Interviewer: The target is a response regulator receiver protein from an unclassified Rhizobium, possibly just one domain of it.

Target sequence: MQGHARYRRYSMSLITHACSAKGNVVKLTRNETTVLVVEDEALLRMDIVMSLESQGFIVHEASNADDAIEILDTHADIAVMFTDIDMPGSMDGLKLAIAVRDRWPPIKIIVTSGHSSLSDDLLPVEGRFFSKPYDHSRVACTILEMVAAG

Starting binder, 88 residues: PPPDEARRARLEDYARRLVELYRRYRSARRSGDPAFEDITDEDLLDFMADLAAKLTGSPEAVEEVLGEAPGYADQLDALAEFLERRLR

Folding the sequences together gives this model.
Amino acid sequence: MQGHARYRRYSMSLITHACSAKGNVVKLTRNETTVLVVEDEALLRMDIVMSLESQGFIVHEASNADDAIEILDTHADIAVMFTDIDMPGSMDGLKLAIAVRDRWPPIKIIVTSGHSSLSDDLLPVEGRFFSKPYDHSRVACTILEMVAAG
Amino acid sequence: PPPDEARRARLEDYARRLVELYRRYRSARRSGDPAFEDITDEDLLDFMADLAAKLTGSPEAVEEVLGEAPGYADQLDALAEFLERRLR
Repeated sequence: MQGHARYRRYSMSLITHACSAKGNVVKLTRNETTVLVVEDEALLRMDIVMSLESQGFIVHEASNADDAIEILDTHADIAVMFTDIDMPGSMDGLKLAIAVRDRWPPIKIIVTSGHSSLSDDLLPVEGRFFSKPYDHSRVACTILEMVAAG
Repeated sequence: PPPDEARRARLEDYARRLVELYRRYRSARRSGDPAFEDITDEDLLDFMADLAAKLTGSPEAVEEVLGEAPGYADQLDALAEFLERRLR
């Protein structure tokens, strides 16, 4: 049975080149941009966290919404939350996104899901959507775009 | 940016977490627990082998470990042991 969950097939070099081509401003923003990753699947979480750290982001990670909220309560420098919505537990990722919009409105929200029926327009908050599997470099570029847009 | 030693320490942290994940994965499969049902032996093996090669700087040592085992389950056990020895 050939698995189709190949989350590490994307090349980092081409993507870094595209984003850094915008020059020093984009690179400076990376080094000062703190991202919270919320993902319950440990392999997926390690993969995206490693990728974002290798691109210069400061990354905090949580395996569920409750831990994510604790991190947000203790780290005032988080600029972007990247969250899976298909999380089991006390709070799903859409409820988490709503709570973050309400309690930390400057934070930019990116949502991911294995269900392909969602899009930016269907989110209950202003944000961006990525269906799984996502391209790590496109996620990184989106983070920088959202931070630059204010 | 952190020095090369800080990056290596970060890789060691990832390796510890991956070995722990493998133990939970194996336990779930032995007990019929549906946890991790969307992860395959091949996915785990690919990730473990890549991390082991990065940590040791020797993809050849990793290939030798894999070549001594006949199938994915035995290869996963061999890689987990290989990583555990380097993390002590």

Where is the site?

Designer: Mainly on the target helix spanning A42 to S54, plus nearby E41, E61 and the N-terminal loop. Every structure and outcome here is computed, and none is measured.

Interviewer: Binder K54 has no steady target contact. Is K54R something I'd regret ordering?

Designer: Not really; predicted binding is unchanged. The pose shifts, and arginine only grazes target M50. The starting design remains the baseline.

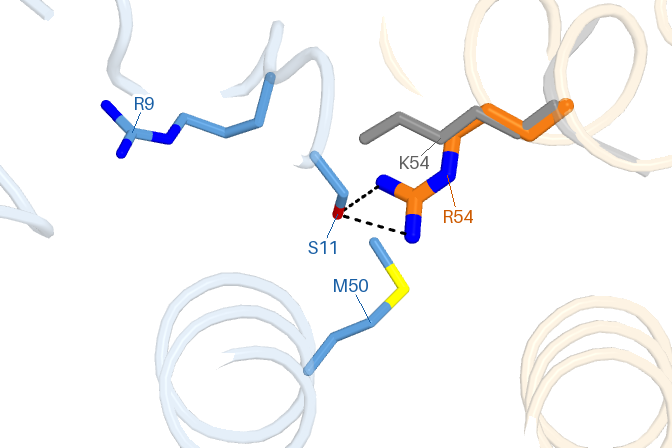
K54R near target R9, S11 and M50, with the old side chain gray, the new orange and target residues blue. The close-ups each come from a single predicted structure, whose polar contacts are dashed; only those that persist from model to model count as bonds in the text.

Interviewer: Binder L21 rests against target L43. Does L21I sacrifice binding strength?

Designer: No, predicted strength is preserved. Isoleucine, similarly hydrophobic, still meets L43, though the pose moves and some contacts elsewhere go. The baseline stays.

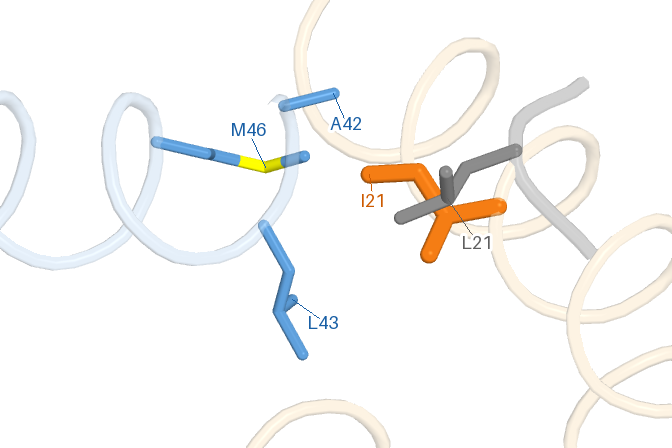
L21I with target A42, L43 and M46.

Interviewer: Binder R17 lies against target M46, near R45, and forms a salt bridge with E61. Would you expect R17H to loosen the hold?

Designer: Yes, greatly, and no reliable pose emerges. Histidine is shorter and mostly uncharged, so it probably cannot keep that bridge.

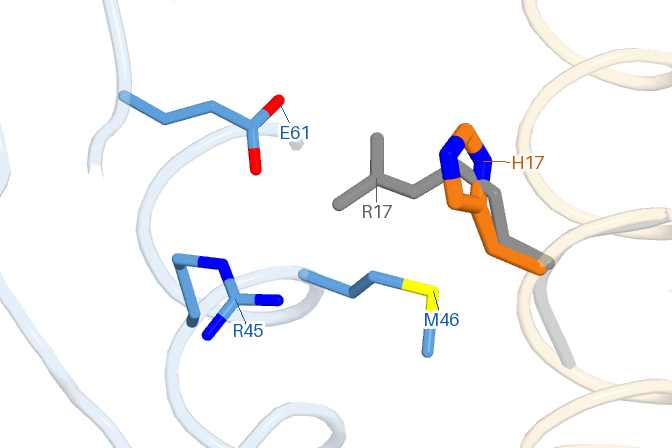
R17H with target R45, M46 and E61.

Interviewer: Binder Y14 covers target M46, V49 and M50 and hydrogen-bonds to E53; binder F47 contacts L43, M46, D47 and M50. Is Y14M+F47W favourable or unfavourable?

Designer: Strongly unfavourable in the prediction, with no trustworthy pose. Methionine lacks tyrosine's hydroxyl and tryptophan may crowd the helix; either could be responsible.

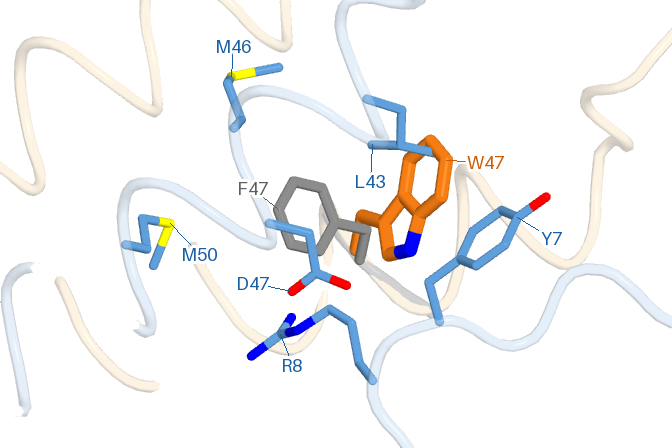
F47W with target L43, M46, D47 and M50.

Interviewer: Binder F47 lies on that same patch, and K54 is free. Would I regret ordering F47V+K54R?

Designer: No, predicted binding improves, making this the baseline. Valine keeps target L43 and D47, and R54 hydrogen-bonds to target S54. Binder E42 and D46 trade salt bridges with target R6 for R9. Since K54R alone is neutral, valine seems necessary, perhaps letting the helix settle where arginine can help.

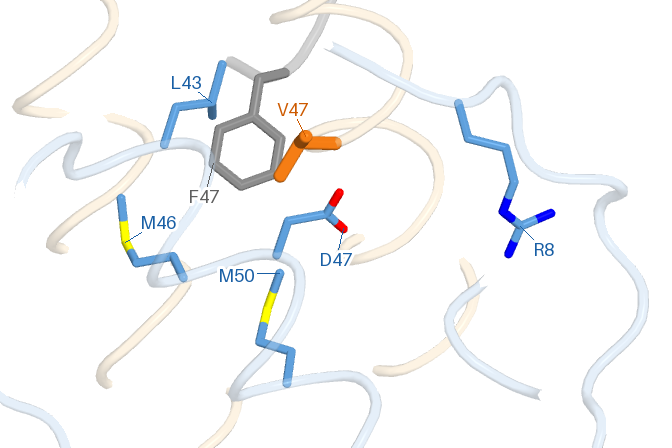
F47V with target L43, M46, D47 and M50.

Interviewer: Binder L18 just brushes target L43 and M46. Does L18Q sacrifice strength?

Designer: Yes, predicted strength falls sharply, leaving no dependable pose. Such light contacts hardly explain that; leucine may support the binder's own core.

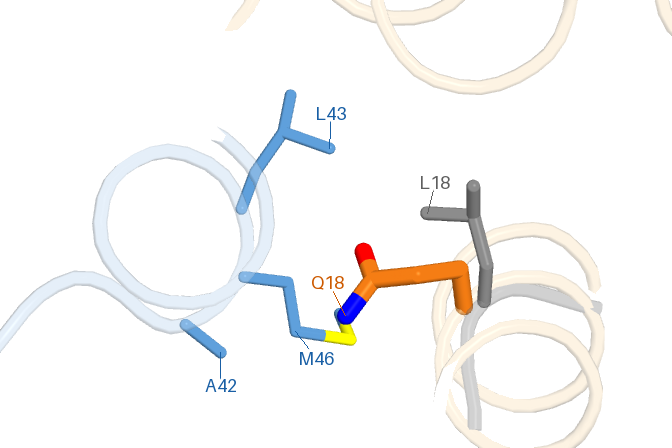
L18Q with target A42, L43 and M46.

Interviewer: Alongside L18's light contacts, binder D43 leans on target Y7. Would you expect L18I+D43W to loosen the hold?

Designer: Yes, severely; the model cannot place the binder reliably. Isoleucine's branching or tryptophan's bulk could be the obstacle.

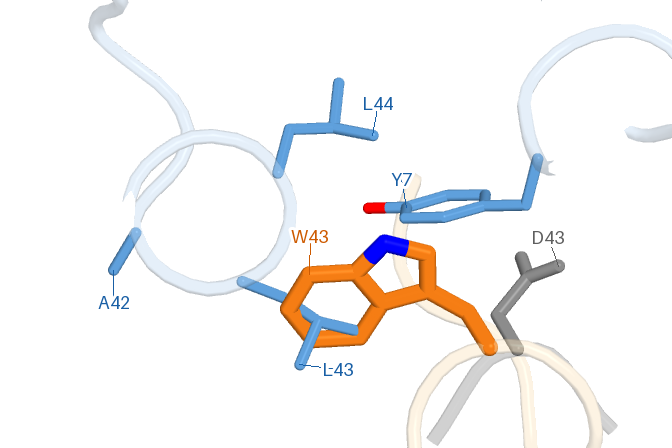
D43W with target Y7 and L43.

Interviewer: Binder V47 meets target L43 and D47, while binder A53 grazes M12. Which way does V47L+A53S go?

Designer: It is predicted to be very unfavourable, without a convincing pose. Leucine may fit poorly, but the larger phenylalanine does dock in the starting design, and serine could be to blame.

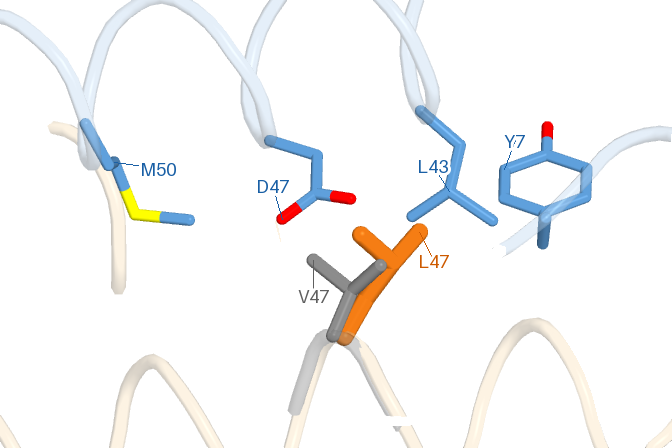
V47L with target L43, D47 and M50.

Interviewer: Binder P59 sits against target M12. Is P59F an order I'd regret?

Designer: Not really; modelled binding is about level. The ring adds target S13 and L14, apparently to little benefit, so we keep proline.

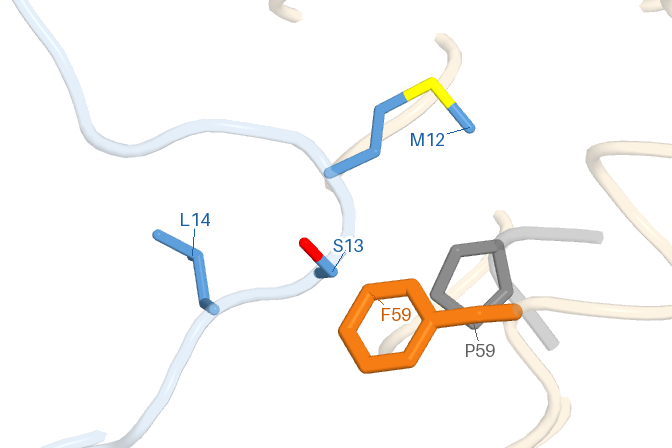
P59F with target M12, S13 and L14.

Interviewer: Binder D43 touches target Y7, and binder L44 touches target L43. Does D43S+L44A cost strength?

Designer: Yes, heavily in the prediction, and the pose becomes uncertain. Both side chains shrink, plausibly removing packing, but their effects cannot be separated.

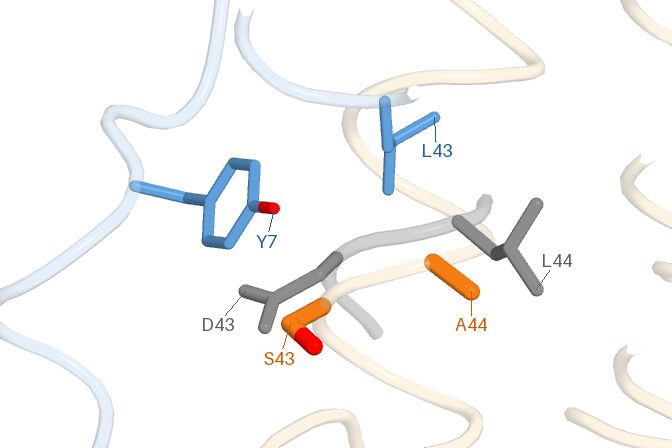
D43S+L44A with target Y7 and L43.

Interviewer: Binder L21 contacts target L43, and binder E42 pairs with R9. Would you expect L21M+E42D to loosen the hold?

Designer: Yes, drastically, with no credible pose. Aspartate may fall short of R9, or flexible methionine may pack less well.

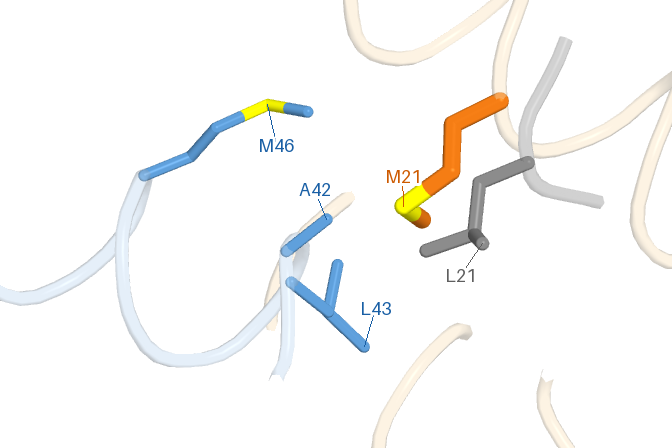
L21M with target A42, L43 and M46.

Interviewer: Binder L18 skims target L43 and M46, and binder D46 forms a salt bridge with R9. Favourable or unfavourable: L18M+D46E?

Designer: Very unfavourable, as computed. Methionine packs more fully on both residues, but glutamate only brushes target R9 and Y10. The lost bridge or a disturbed binder core could explain it.

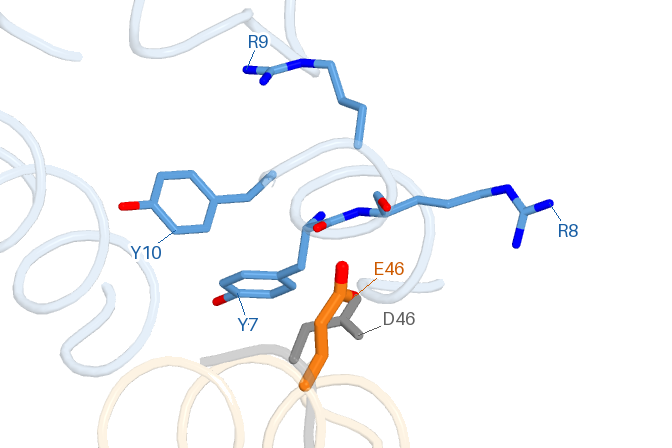
D46E with target Y7, R9 and Y10.

Interviewer: Binder D38 sits near the like-charged target E41. Would I regret D38A?

Designer: Probably; predicted binding gets worse. Alanine removes the repulsion and grazes E41, but the pose shifts. Binder A49 gains target Y7, while binder D43 and D46 lose packing on Y7 and R9. Aspartate may help shape the binder's loop.

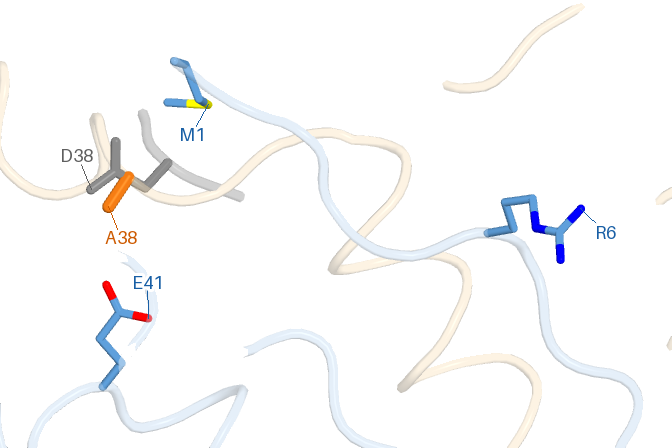
D38A with target R6 and E41.

Interviewer: Binder E37 has no steady partner, while E42 bridges to target R9. Does E37D+E42Q sacrifice strength?

Designer: Yes, predicted strength drops. D37 stays free, and Q42 hydrogen-bonds to target R6's backbone instead. The pose moves, again costing binder D43 and D46 their packing. The lost charge is a plausible but unisolated cause.

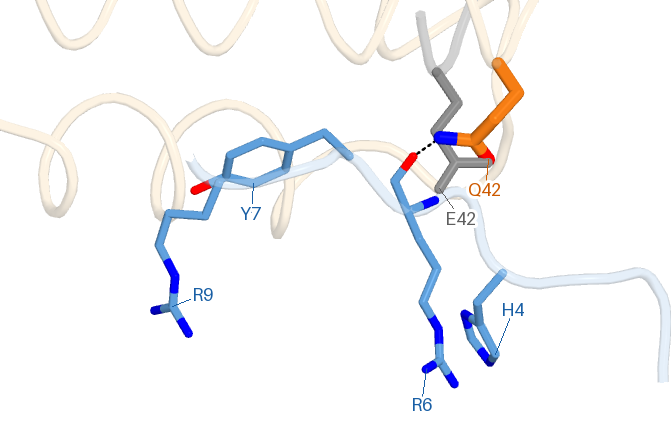
E42Q with target R6, Y7 and R9.

Interviewer: Binder L21 still rests on target L43. Would you expect L21Y to loosen the hold?

Designer: No, the predicted hold tightens greatly, and this becomes the baseline. Tyrosine covers target E41, A42 and L43 and hydrogen-bonds to E41. The pose shifts, bringing binder I39 onto E41 and giving up some packing on target Y7, R9 and Y10. A ring with a polar tip likely suits this hydrophobic patch with its acidic edge.

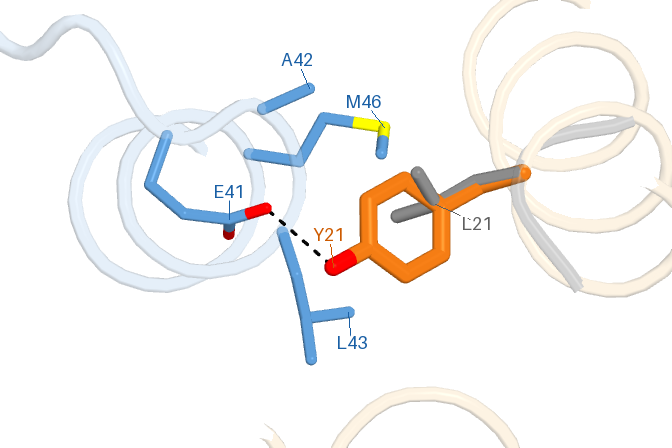
L21Y with target E41, A42, L43 and M46.

Interviewer: Neither binder D38 nor E63 now has a steady contact. State whether D38H+E63D is favourable or unfavourable.

Designer: Neither; it looks neutral in the prediction. Histidine settles against target E41 without evident gain, and D63 remains free. The baseline stands.

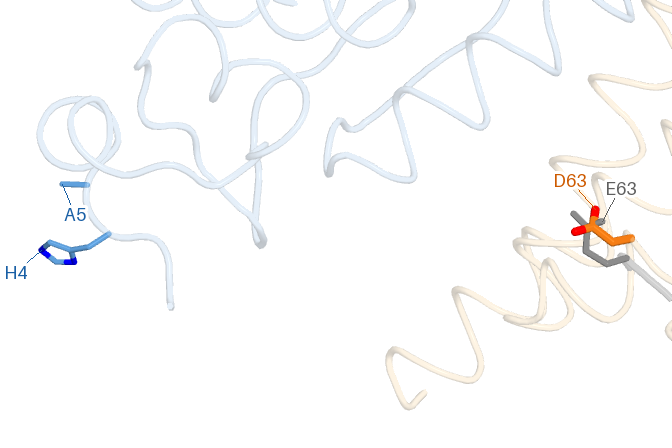
E63D with target H4 and A5.

Interviewer: Binder Y21 holds target E41, A42 and L43, while binder Y72 grazes Q2. Would I regret ordering Y21N+Y72F?

Designer: Probably; predicted binding is far worse, with no reliable pose. Asparagine likely lacks tyrosine's reach and hydrophobic surface, though Y72F may contribute.

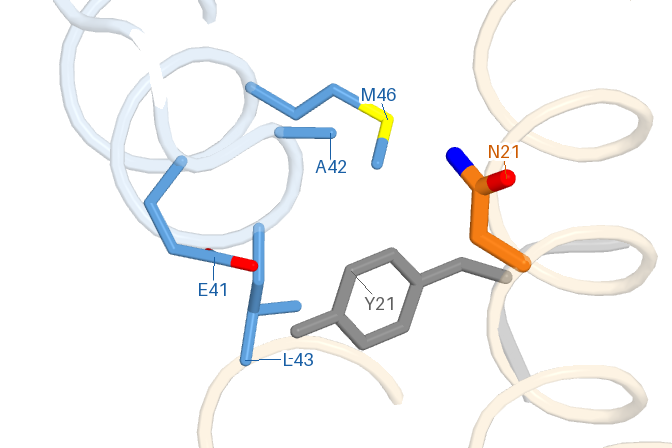
Y21N with target E41, A42, L43 and M46.

Interviewer: Binder E63 is still unpartnered. Does E63F sacrifice strength?

Designer: No, computed strength is preserved. Phenylalanine only skims target Y7, suggesting a peripheral position, so it is not carried forward.

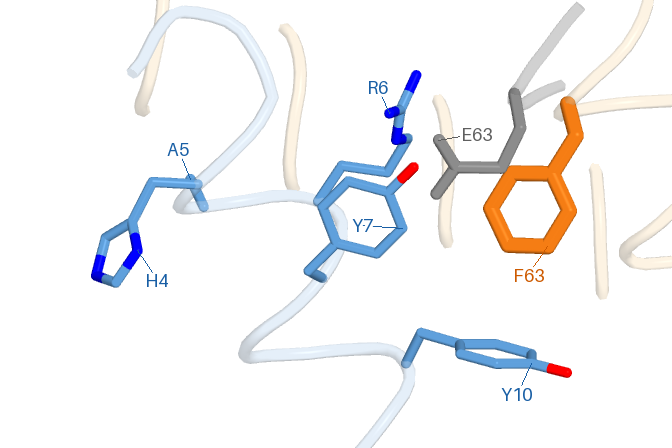
E63F with target R6, Y7 and Y10.

Interviewer: Which design comes out best?

Designer: The one carrying L21Y+F47V+K54R, predicted to bind far better than the start, with a confidently modelled interface.

Final sequence: PPPDEARRARLEDYARRLVEYYRRYRSARRSGDPAFEDITDEDLLDVMADLAARLTGSPEAVEEVLGEAPGYADQLDALAEFLERRLR

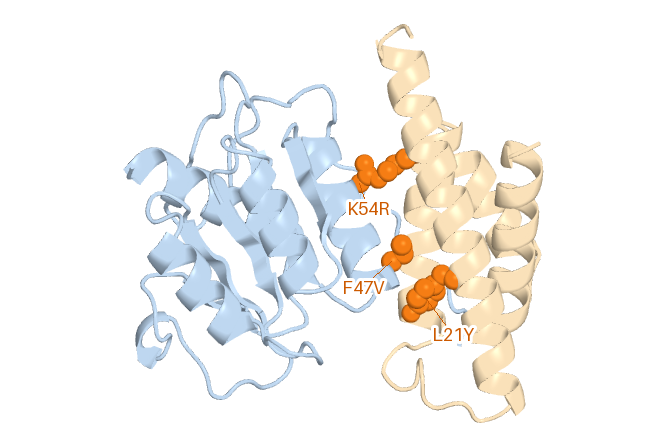
The final complex, target pale blue and binder pale orange, with side chains that differ from the start as orange spheres.

Interviewer: What does this target want from a binder?

Designer: The predictions favor hydrophobic cover for its helix, edged with polar partners. Binder Y21 spans target E41 to L43, with I39, L44 and V47 also on L43, while binder Y14 and L51 cover M50. Both tyrosines offer hydroxyls to target glutamates, Y21 to E41 and Y14 to E53. Binder R10 and R17 supply long, positive side chains for target E53 and E61, and R54, alongside the compact V47, reaches target S54.

The predictions argue against shortening and neutralizing binder R17 or making L18 polar. They also counsel caution with the binder's acidic E42 and D46, though the evidence there comes from paired substitutions. Extra aromatic bulk at binder positions 59 and 63 brings no predicted gain.